Researcher: The target is a DUF2087 domain-containing protein from Actinomycetota: MDGLRGFVSDGRLLRLPARQSKRRVVLAHLALSFEPGRRFPEKEVDVVLRAWCAGGETDHVAVRRHLVDEGLLSRADGVYWRSGGWVDVLG

The starting binder is a nanobody, numbered sequentially along its chain: EVQLVESGGGQVETGGSLRLSCQASGSISYFQAMAWFRQRPGKEREFVATILRSGNDITYGSSVKGRFTISRDNAKSTVYLQMNSLKPEDTAVYYCYAQRGPTKSWGQGTQVTVSS

Modeller: All structures and binding effects here are computed, and none is measured in an assay.

Researcher: Is the K104→A variant a stronger binder?

Modeller: No, it's predicted to be far weaker. The binder's K104, in CDR3, forms a salt bridge with the target's E35 and a hydrogen bond to the backbone of S33. Alanine can offer neither, and the model finds no reliable way to dock the variant. That suggests the lysine is an anchor, and the starting design remains the current lead.

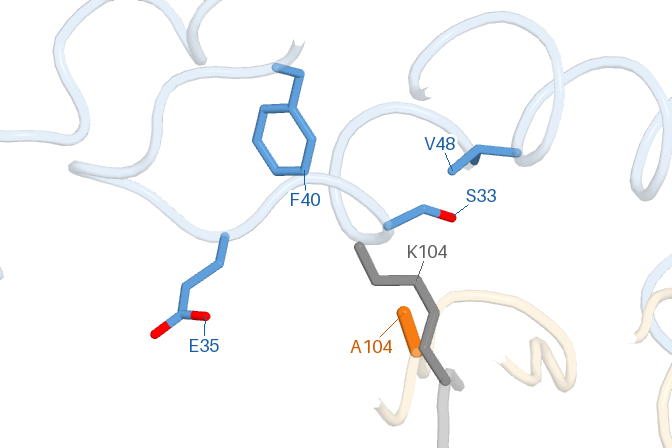
K104→A beside the target's S33, E35, F40 and V48, with the old side chain gray, the new one orange and target residues blue. Only one of the repeated predictions is pictured each time, with dashes for its possible hydrogen bonds; the text goes by what most predictions agree on, which may be fewer bonds.

Researcher: Should L52→I/Q99→N go into the affinity-maturation round?

Modeller: No, the pair is predicted to undermine binding badly. L52, in CDR2, rests against the target's R50. Q99, in CDR3, lies against V48 and A51 on the same helix and hydrogen-bonds to the V48 backbone. Isoleucine branches earlier and asparagine is shorter, so either might spoil the fit, but the variant's placement is too uncertain to show new contacts.

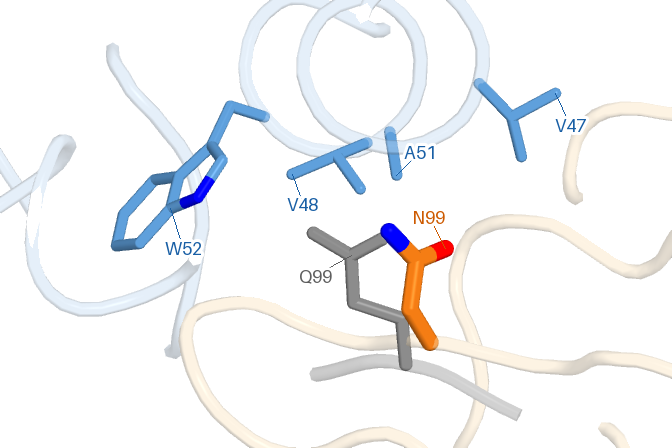
Q99→N with the target's V47, V48, A51 and W52.

Researcher: What consequence does R53→V/R100→W have for binding?

Modeller: Predicted binding becomes much weaker. Both arginines, R53 in CDR2 and R100 in CDR3, form salt bridges with D10 in a target loop, and R100 also leans against it. Two uncharged replacements leave that aspartate without either partner, which may be why no convincing complex emerges.

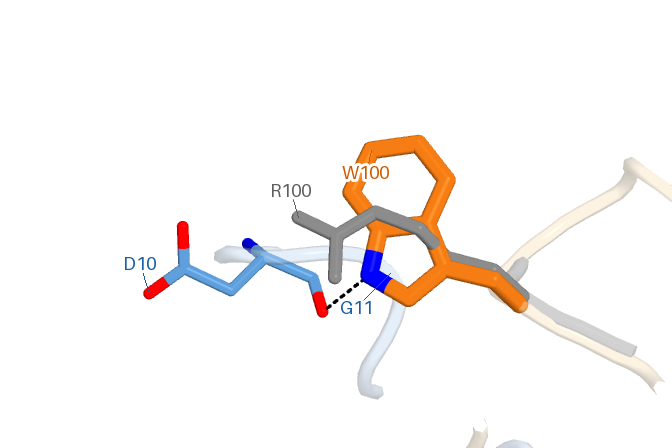
R100→W with the target's D10 and G11.

Researcher: Does L52→K make this a better binder?

Modeller: No, a far worse one in the prediction, with no settled binding position. Leucine gives the target's R50 a neutral surface to lie against. Lysine would bring a positive charge up to that positive side chain, so repulsion is a plausible cause.

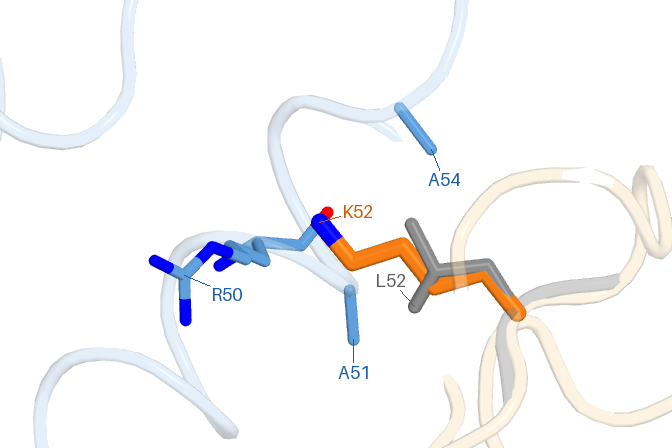
L52→K, overlaid on the earlier design's pose, with the target's R50, A51 and A54.

Researcher: Is Y97→N/Q99→E a stronger binder?

Modeller: No, it's computed to be much weaker and cannot be placed with confidence. The ring of Y97, in CDR3, covers the target's V47, which a small polar asparagine would do poorly. Glutamate at 99 keeps glutamine's shape but cannot donate a side-chain hydrogen bond to the V48 backbone, and it brings charge to a nonpolar patch. Either could be responsible.

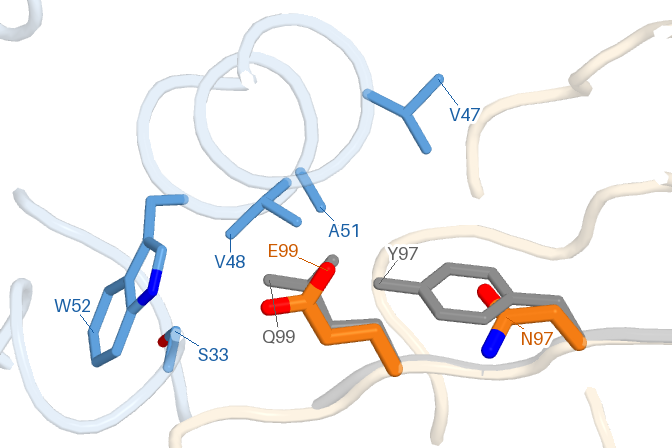
Y97→N/Q99→E, overlaid on the earlier design's pose, with the target's S33, V47, V48, A51 and W52.

Researcher: Should L52→G/R100→I go into affinity maturation?

Modeller: No, the model expects a large loss of binding and offers no trustworthy arrangement. Glycine removes the side chain that meets the target's R50, and isoleucine cannot form the salt bridge with D10. Two separate contacts are given up together, so their shares of the loss are unknown.

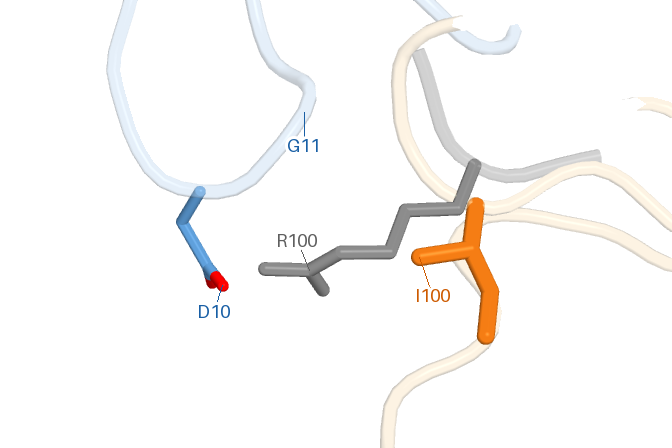
R100→I, overlaid on the earlier design's pose, with the target's D10 and G11.

Researcher: What does R100→P do to binding?

Modeller: It becomes far weaker in the model, and the docking is unreliable. This edit alone removes the arginine's charge pairing and close contact with the target's D10. Proline also restricts the backbone, so a distorted CDR3 could add to the cost.

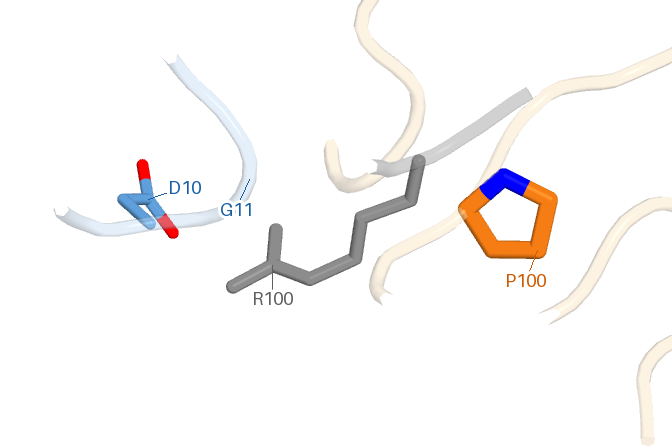
R100→P, overlaid on the earlier design's pose, with the target's D10 and G11.

Researcher: Does Y97→K improve the binder?

Modeller: No, it's predicted to be much worse, again without a dependable complex. A flexible, charged chain replaces the broad ring lying on the target's V47. That hydrophobic spot probably needs the cover a ring provides. The starting design is still the current lead.

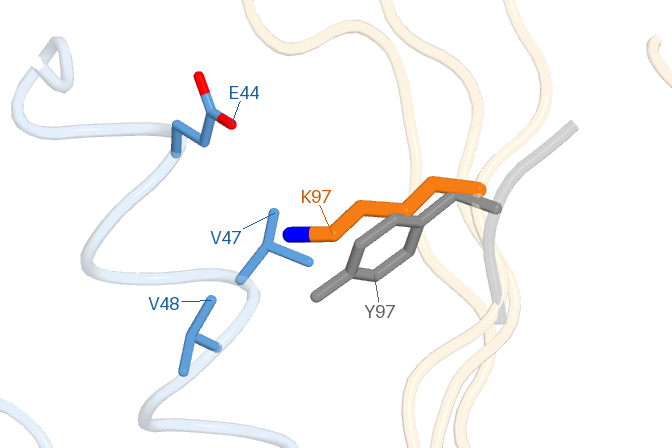
Y97→K with the target's E44, V47 and V48.

Researcher: Is the S54→D variant a stronger binder?

Modeller: No, it's predicted to bind about as well. S54, in CDR2, has no consistent contact with the target, while aspartate forms a salt bridge with the target's R12. An exposed ion pair may earn little more than it costs in displaced water. The edit is not kept at this point.

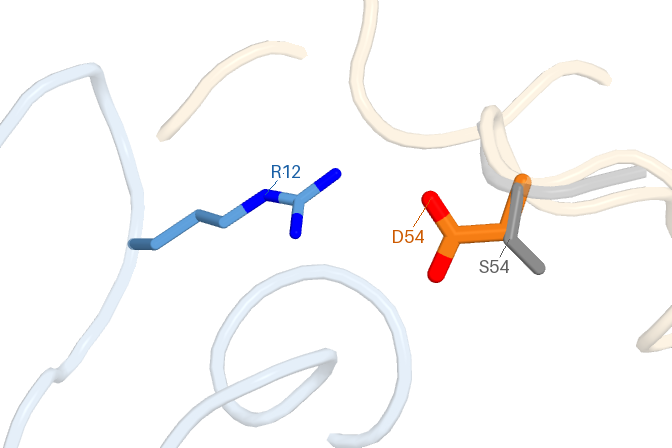
S54→D with the target's R12.

Researcher: Should Q32→N go into affinity maturation?

Modeller: Yes, it's predicted to boost binding. Q32, in CDR1, hydrogen-bonds to the backbone of the target's D10 and touches G11, R12 and A51. The shorter asparagine keeps only the A51 contact in this variant, so the contacts don't explain the gain. Q32→N is carried forward as the current lead.

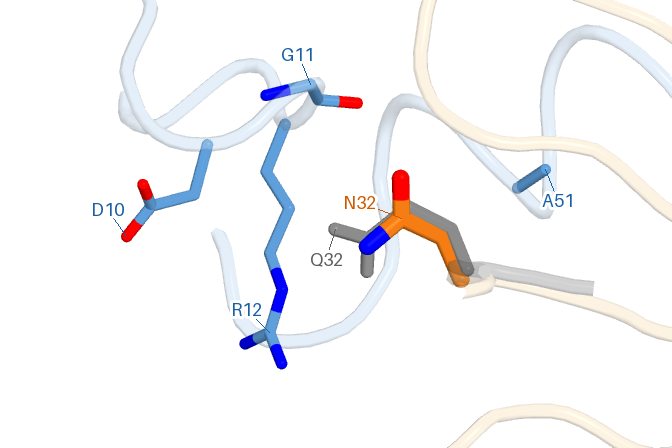
Q32→N with the target's D10, G11, R12 and A51.

Researcher: What consequence does S54→D/P102→I have?

Modeller: Predicted binding becomes stronger. D54 pairs with the target's R12. In CDR3, P102 touches only W52, whereas isoleucine also reaches H29 and L32, although the binder's G101 loses its backbone hydrogen bond with G11. Since S54→D alone made little difference earlier, wider hydrophobic contact at 102 is the likelier cause, but that edit is not tested alone. Both join N32 in the current lead.

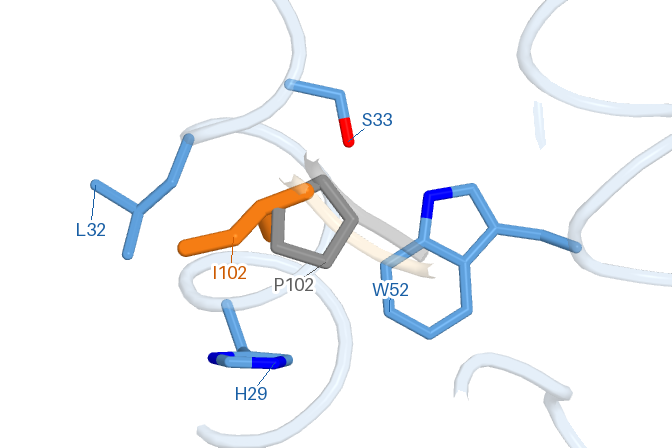
P102→I with the target's H29, L32, S33 and W52.

Researcher: Does Q99→H/G101→L make a better binder?

Modeller: No, a much worse one by prediction. Histidine still meets the target's V48 but loses the backbone hydrogen bond and the A51 contact. Leucine at 101, like the glycine, only grazes the target. The binder's L52 gains contact with A51, but R100 rests less closely on D10, and I102 leaves H29 and W52. One or both edits seem to unseat CDR3.

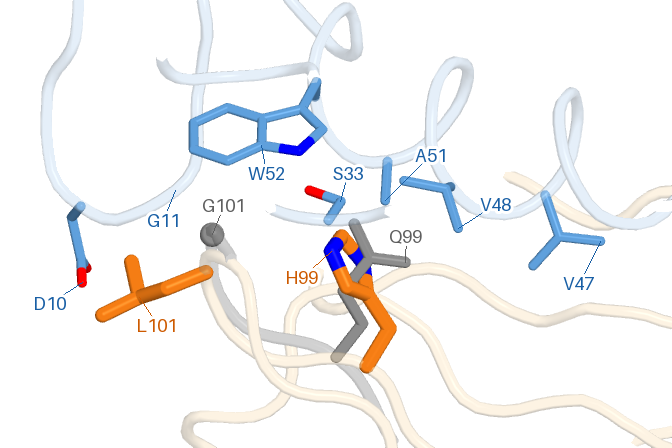
Q99→H/G101→L with the target's D10, G11, S33, V47, V48, A51 and W52.

Researcher: Is R100→G/G101→S a stronger binder?

Modeller: No, it's modelled as far weaker. Glycine at 100 gives up the salt bridge with the target's D10 and makes no lasting contact. S101 gains backbone hydrogen bonds with S33 and W52, and L52 reaches A51, but Q99 loses its V48 hydrogen bond and A51 contact. A hydrogen bond that N32 makes in the current lead also shifts from D10 to G11. The new bonds apparently cannot offset the losses.

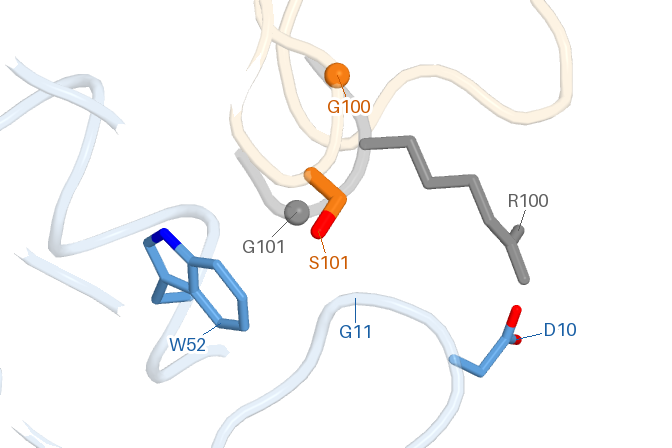
R100→G/G101→S with the target's D10, G11 and W52.

Researcher: Should T59→Y/I102→L go into affinity maturation?

Modeller: Yes, together they are expected to strengthen binding. T59, in CDR2, hardly reaches the target's R50, whereas the longer tyrosine lies against it and hydrogen-bonds to it. Leucine at 102 keeps H29, L32 and W52 and adds S33. Either could supply the gain. The current lead now carries N32, D54, Y59 and L102.

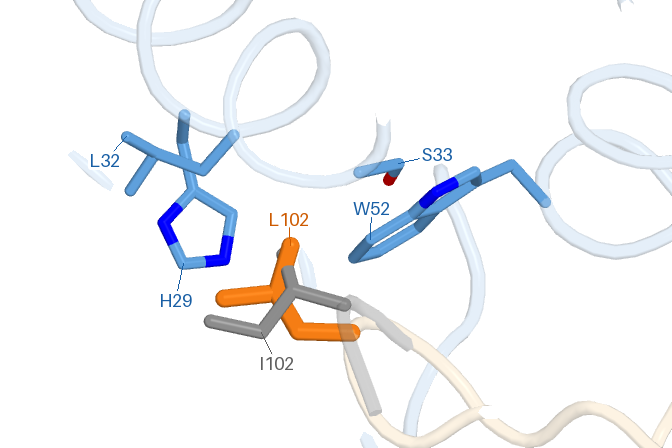
I102→L with the target's H29, L32, S33 and W52.

Researcher: What effect does G101→P have on binding?

Modeller: It becomes much weaker in the prediction. In the current lead, G101 again has its backbone hydrogen bond with the target's G11, which proline, lacking an amide hydrogen, loses. Proline does touch G11 and W52 and make backbone hydrogen bonds with S33 and W52, while R53 engages D10 and L52 meets A51. But Q99 and Y59 lose their hydrogen bonds, and the binder's A33 leaves A51. The loop probably needs glycine's small size and flexibility to seat properly.

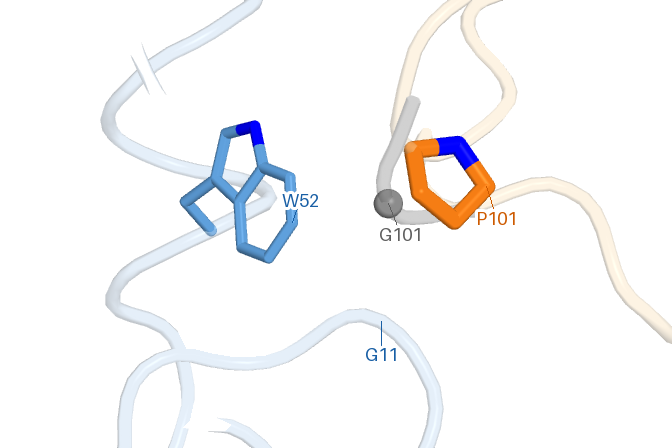
G101→P with the target's G11 and W52.

Researcher: Does R53→A/Q99→L make this a better binder?

Modeller: No, it's predicted to be far worse. R53 now has no bridge to the target's D10 and sits near the like-charged R12, a repulsion that alanine removes. Leucine at 99 keeps touching V48 but loses the hydrogen bond and A51. The binder's N32 and A33 also leave A51, and F37 leaves V47, though T50 reaches it. I suspect the missing glutamine loosens the hold on this helix, but neither edit is isolated.

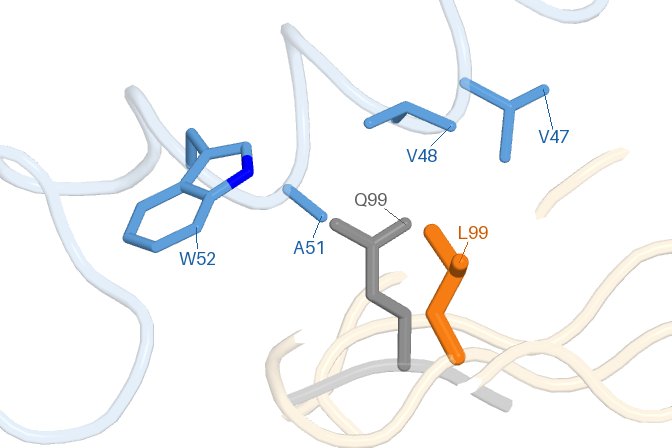
Q99→L with the target's V47, V48, A51 and W52.

Researcher: Is A33→Y/L102→I a stronger binder?

Modeller: No, it's computed to be much weaker, with no credible docking. A33, in CDR1, sits against the target's A51, where a tyrosine may simply lack room. L102 spans H29, L32, S33 and W52, but an earlier lead accommodated isoleucine there, which makes the tyrosine the likelier cause.

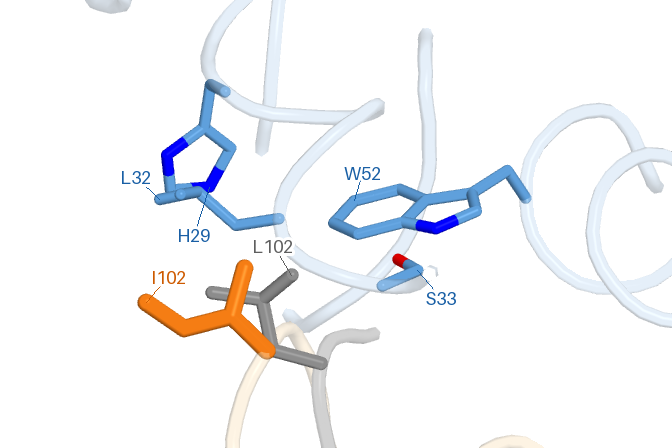
L102→I with the target's H29, L32, S33 and W52.

Researcher: Should N32→L/L102→I go into affinity maturation?

Modeller: No, the pair is predicted to weaken binding. Leucine at 32 meets the target's G11 and R12 instead of A51, and isoleucine at 102 keeps only L32 and W52. The binder's A33 also loses A51, and L52 loses R50. The grip on the helices appears looser, though the blame cannot be divided.

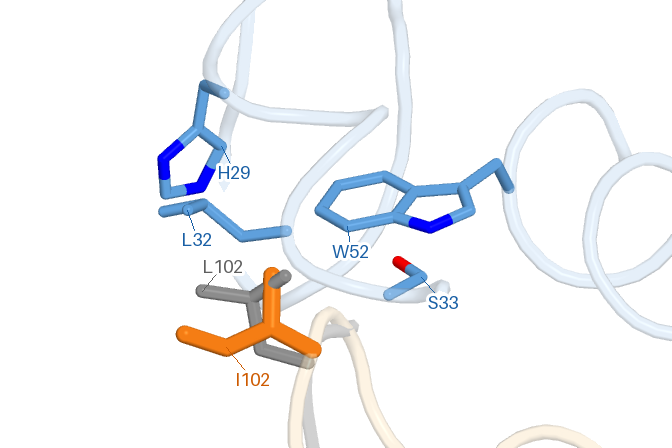
L102→I with the target's H29, L32, S33 and W52.

Researcher: What consequence does L52→F/R53→K have?

Modeller: Predicted binding becomes weaker. Phenylalanine keeps the target's R50 and adds A51, while the binder's N32 loses A51, so the larger ring may crowd its neighbour out. Lysine at 53 leaves a positive charge near R12, just as arginine does. Neither edit is kept.

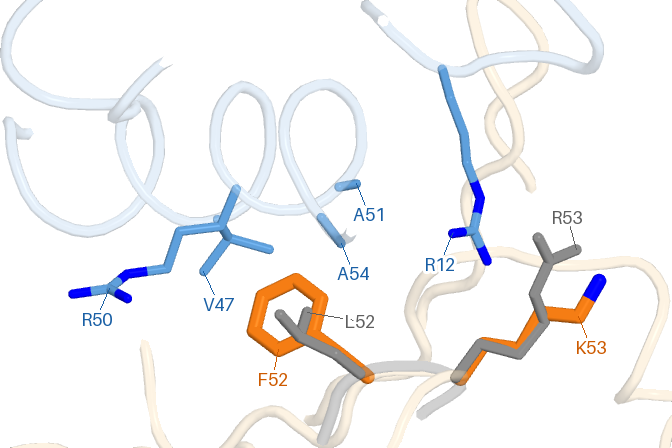
L52→F/R53→K with the target's R12, V47, R50, A51 and A54.

Researcher: Which design is best overall?

Modeller: The one carrying Q32→N/S54→D/T59→Y/P102→L. It is predicted to bind far better than the start, and its modelled interface is confident.

Its sequence is: EVQLVESGGGQVETGGSLRLSCQASGSISYFNAMAWFRQRPGKEREFVATILRDGNDIYYGSSVKGRFTISRDNAKSTVYLQMNSLKPEDTAVYYCYAQRGLTKSWGQGTQVTVSS

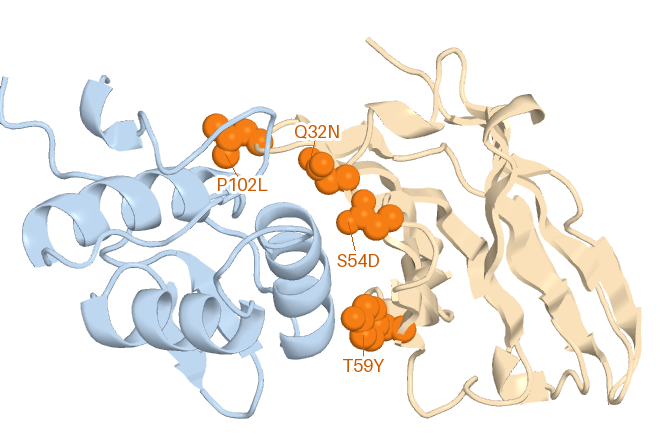
The whole final complex, with the target pale blue, the binder pale orange and side chains that differ from the start as orange spheres.

Researcher: What does this target want from a binder?

Modeller: The predictions favor a close fit along the target's helix from K43 to W52. The binder's Y97 covers V47, alongside framework residues F37 and F47, which are untested. Q99 supplies an amide for the V48 backbone, and the small N32 and A33 meet A51. R50 suits neutral partners, leucine at 52 and tyrosine at 59. At 102, they favor a branched hydrophobic side chain across H29, L32 and W52, although the evidence for 59 and 102 comes from paired edits.

They also favor positive charges facing the target's acidic loop residues, R100 for D10 and K104 for E35, and a glycine at 101. D54 complements R12 but shows no clear benefit alone.

The changes to avoid are removing either of those positive charges, putting lysine at 52 or 97, and stiffening CDR3 with proline at 100 or 101. Replacing Q99 or adding bulk near A51 also looks risky, though both are seen only alongside other edits. A new contact is no guarantee of better predicted binding, especially when it comes at the cost of existing ones.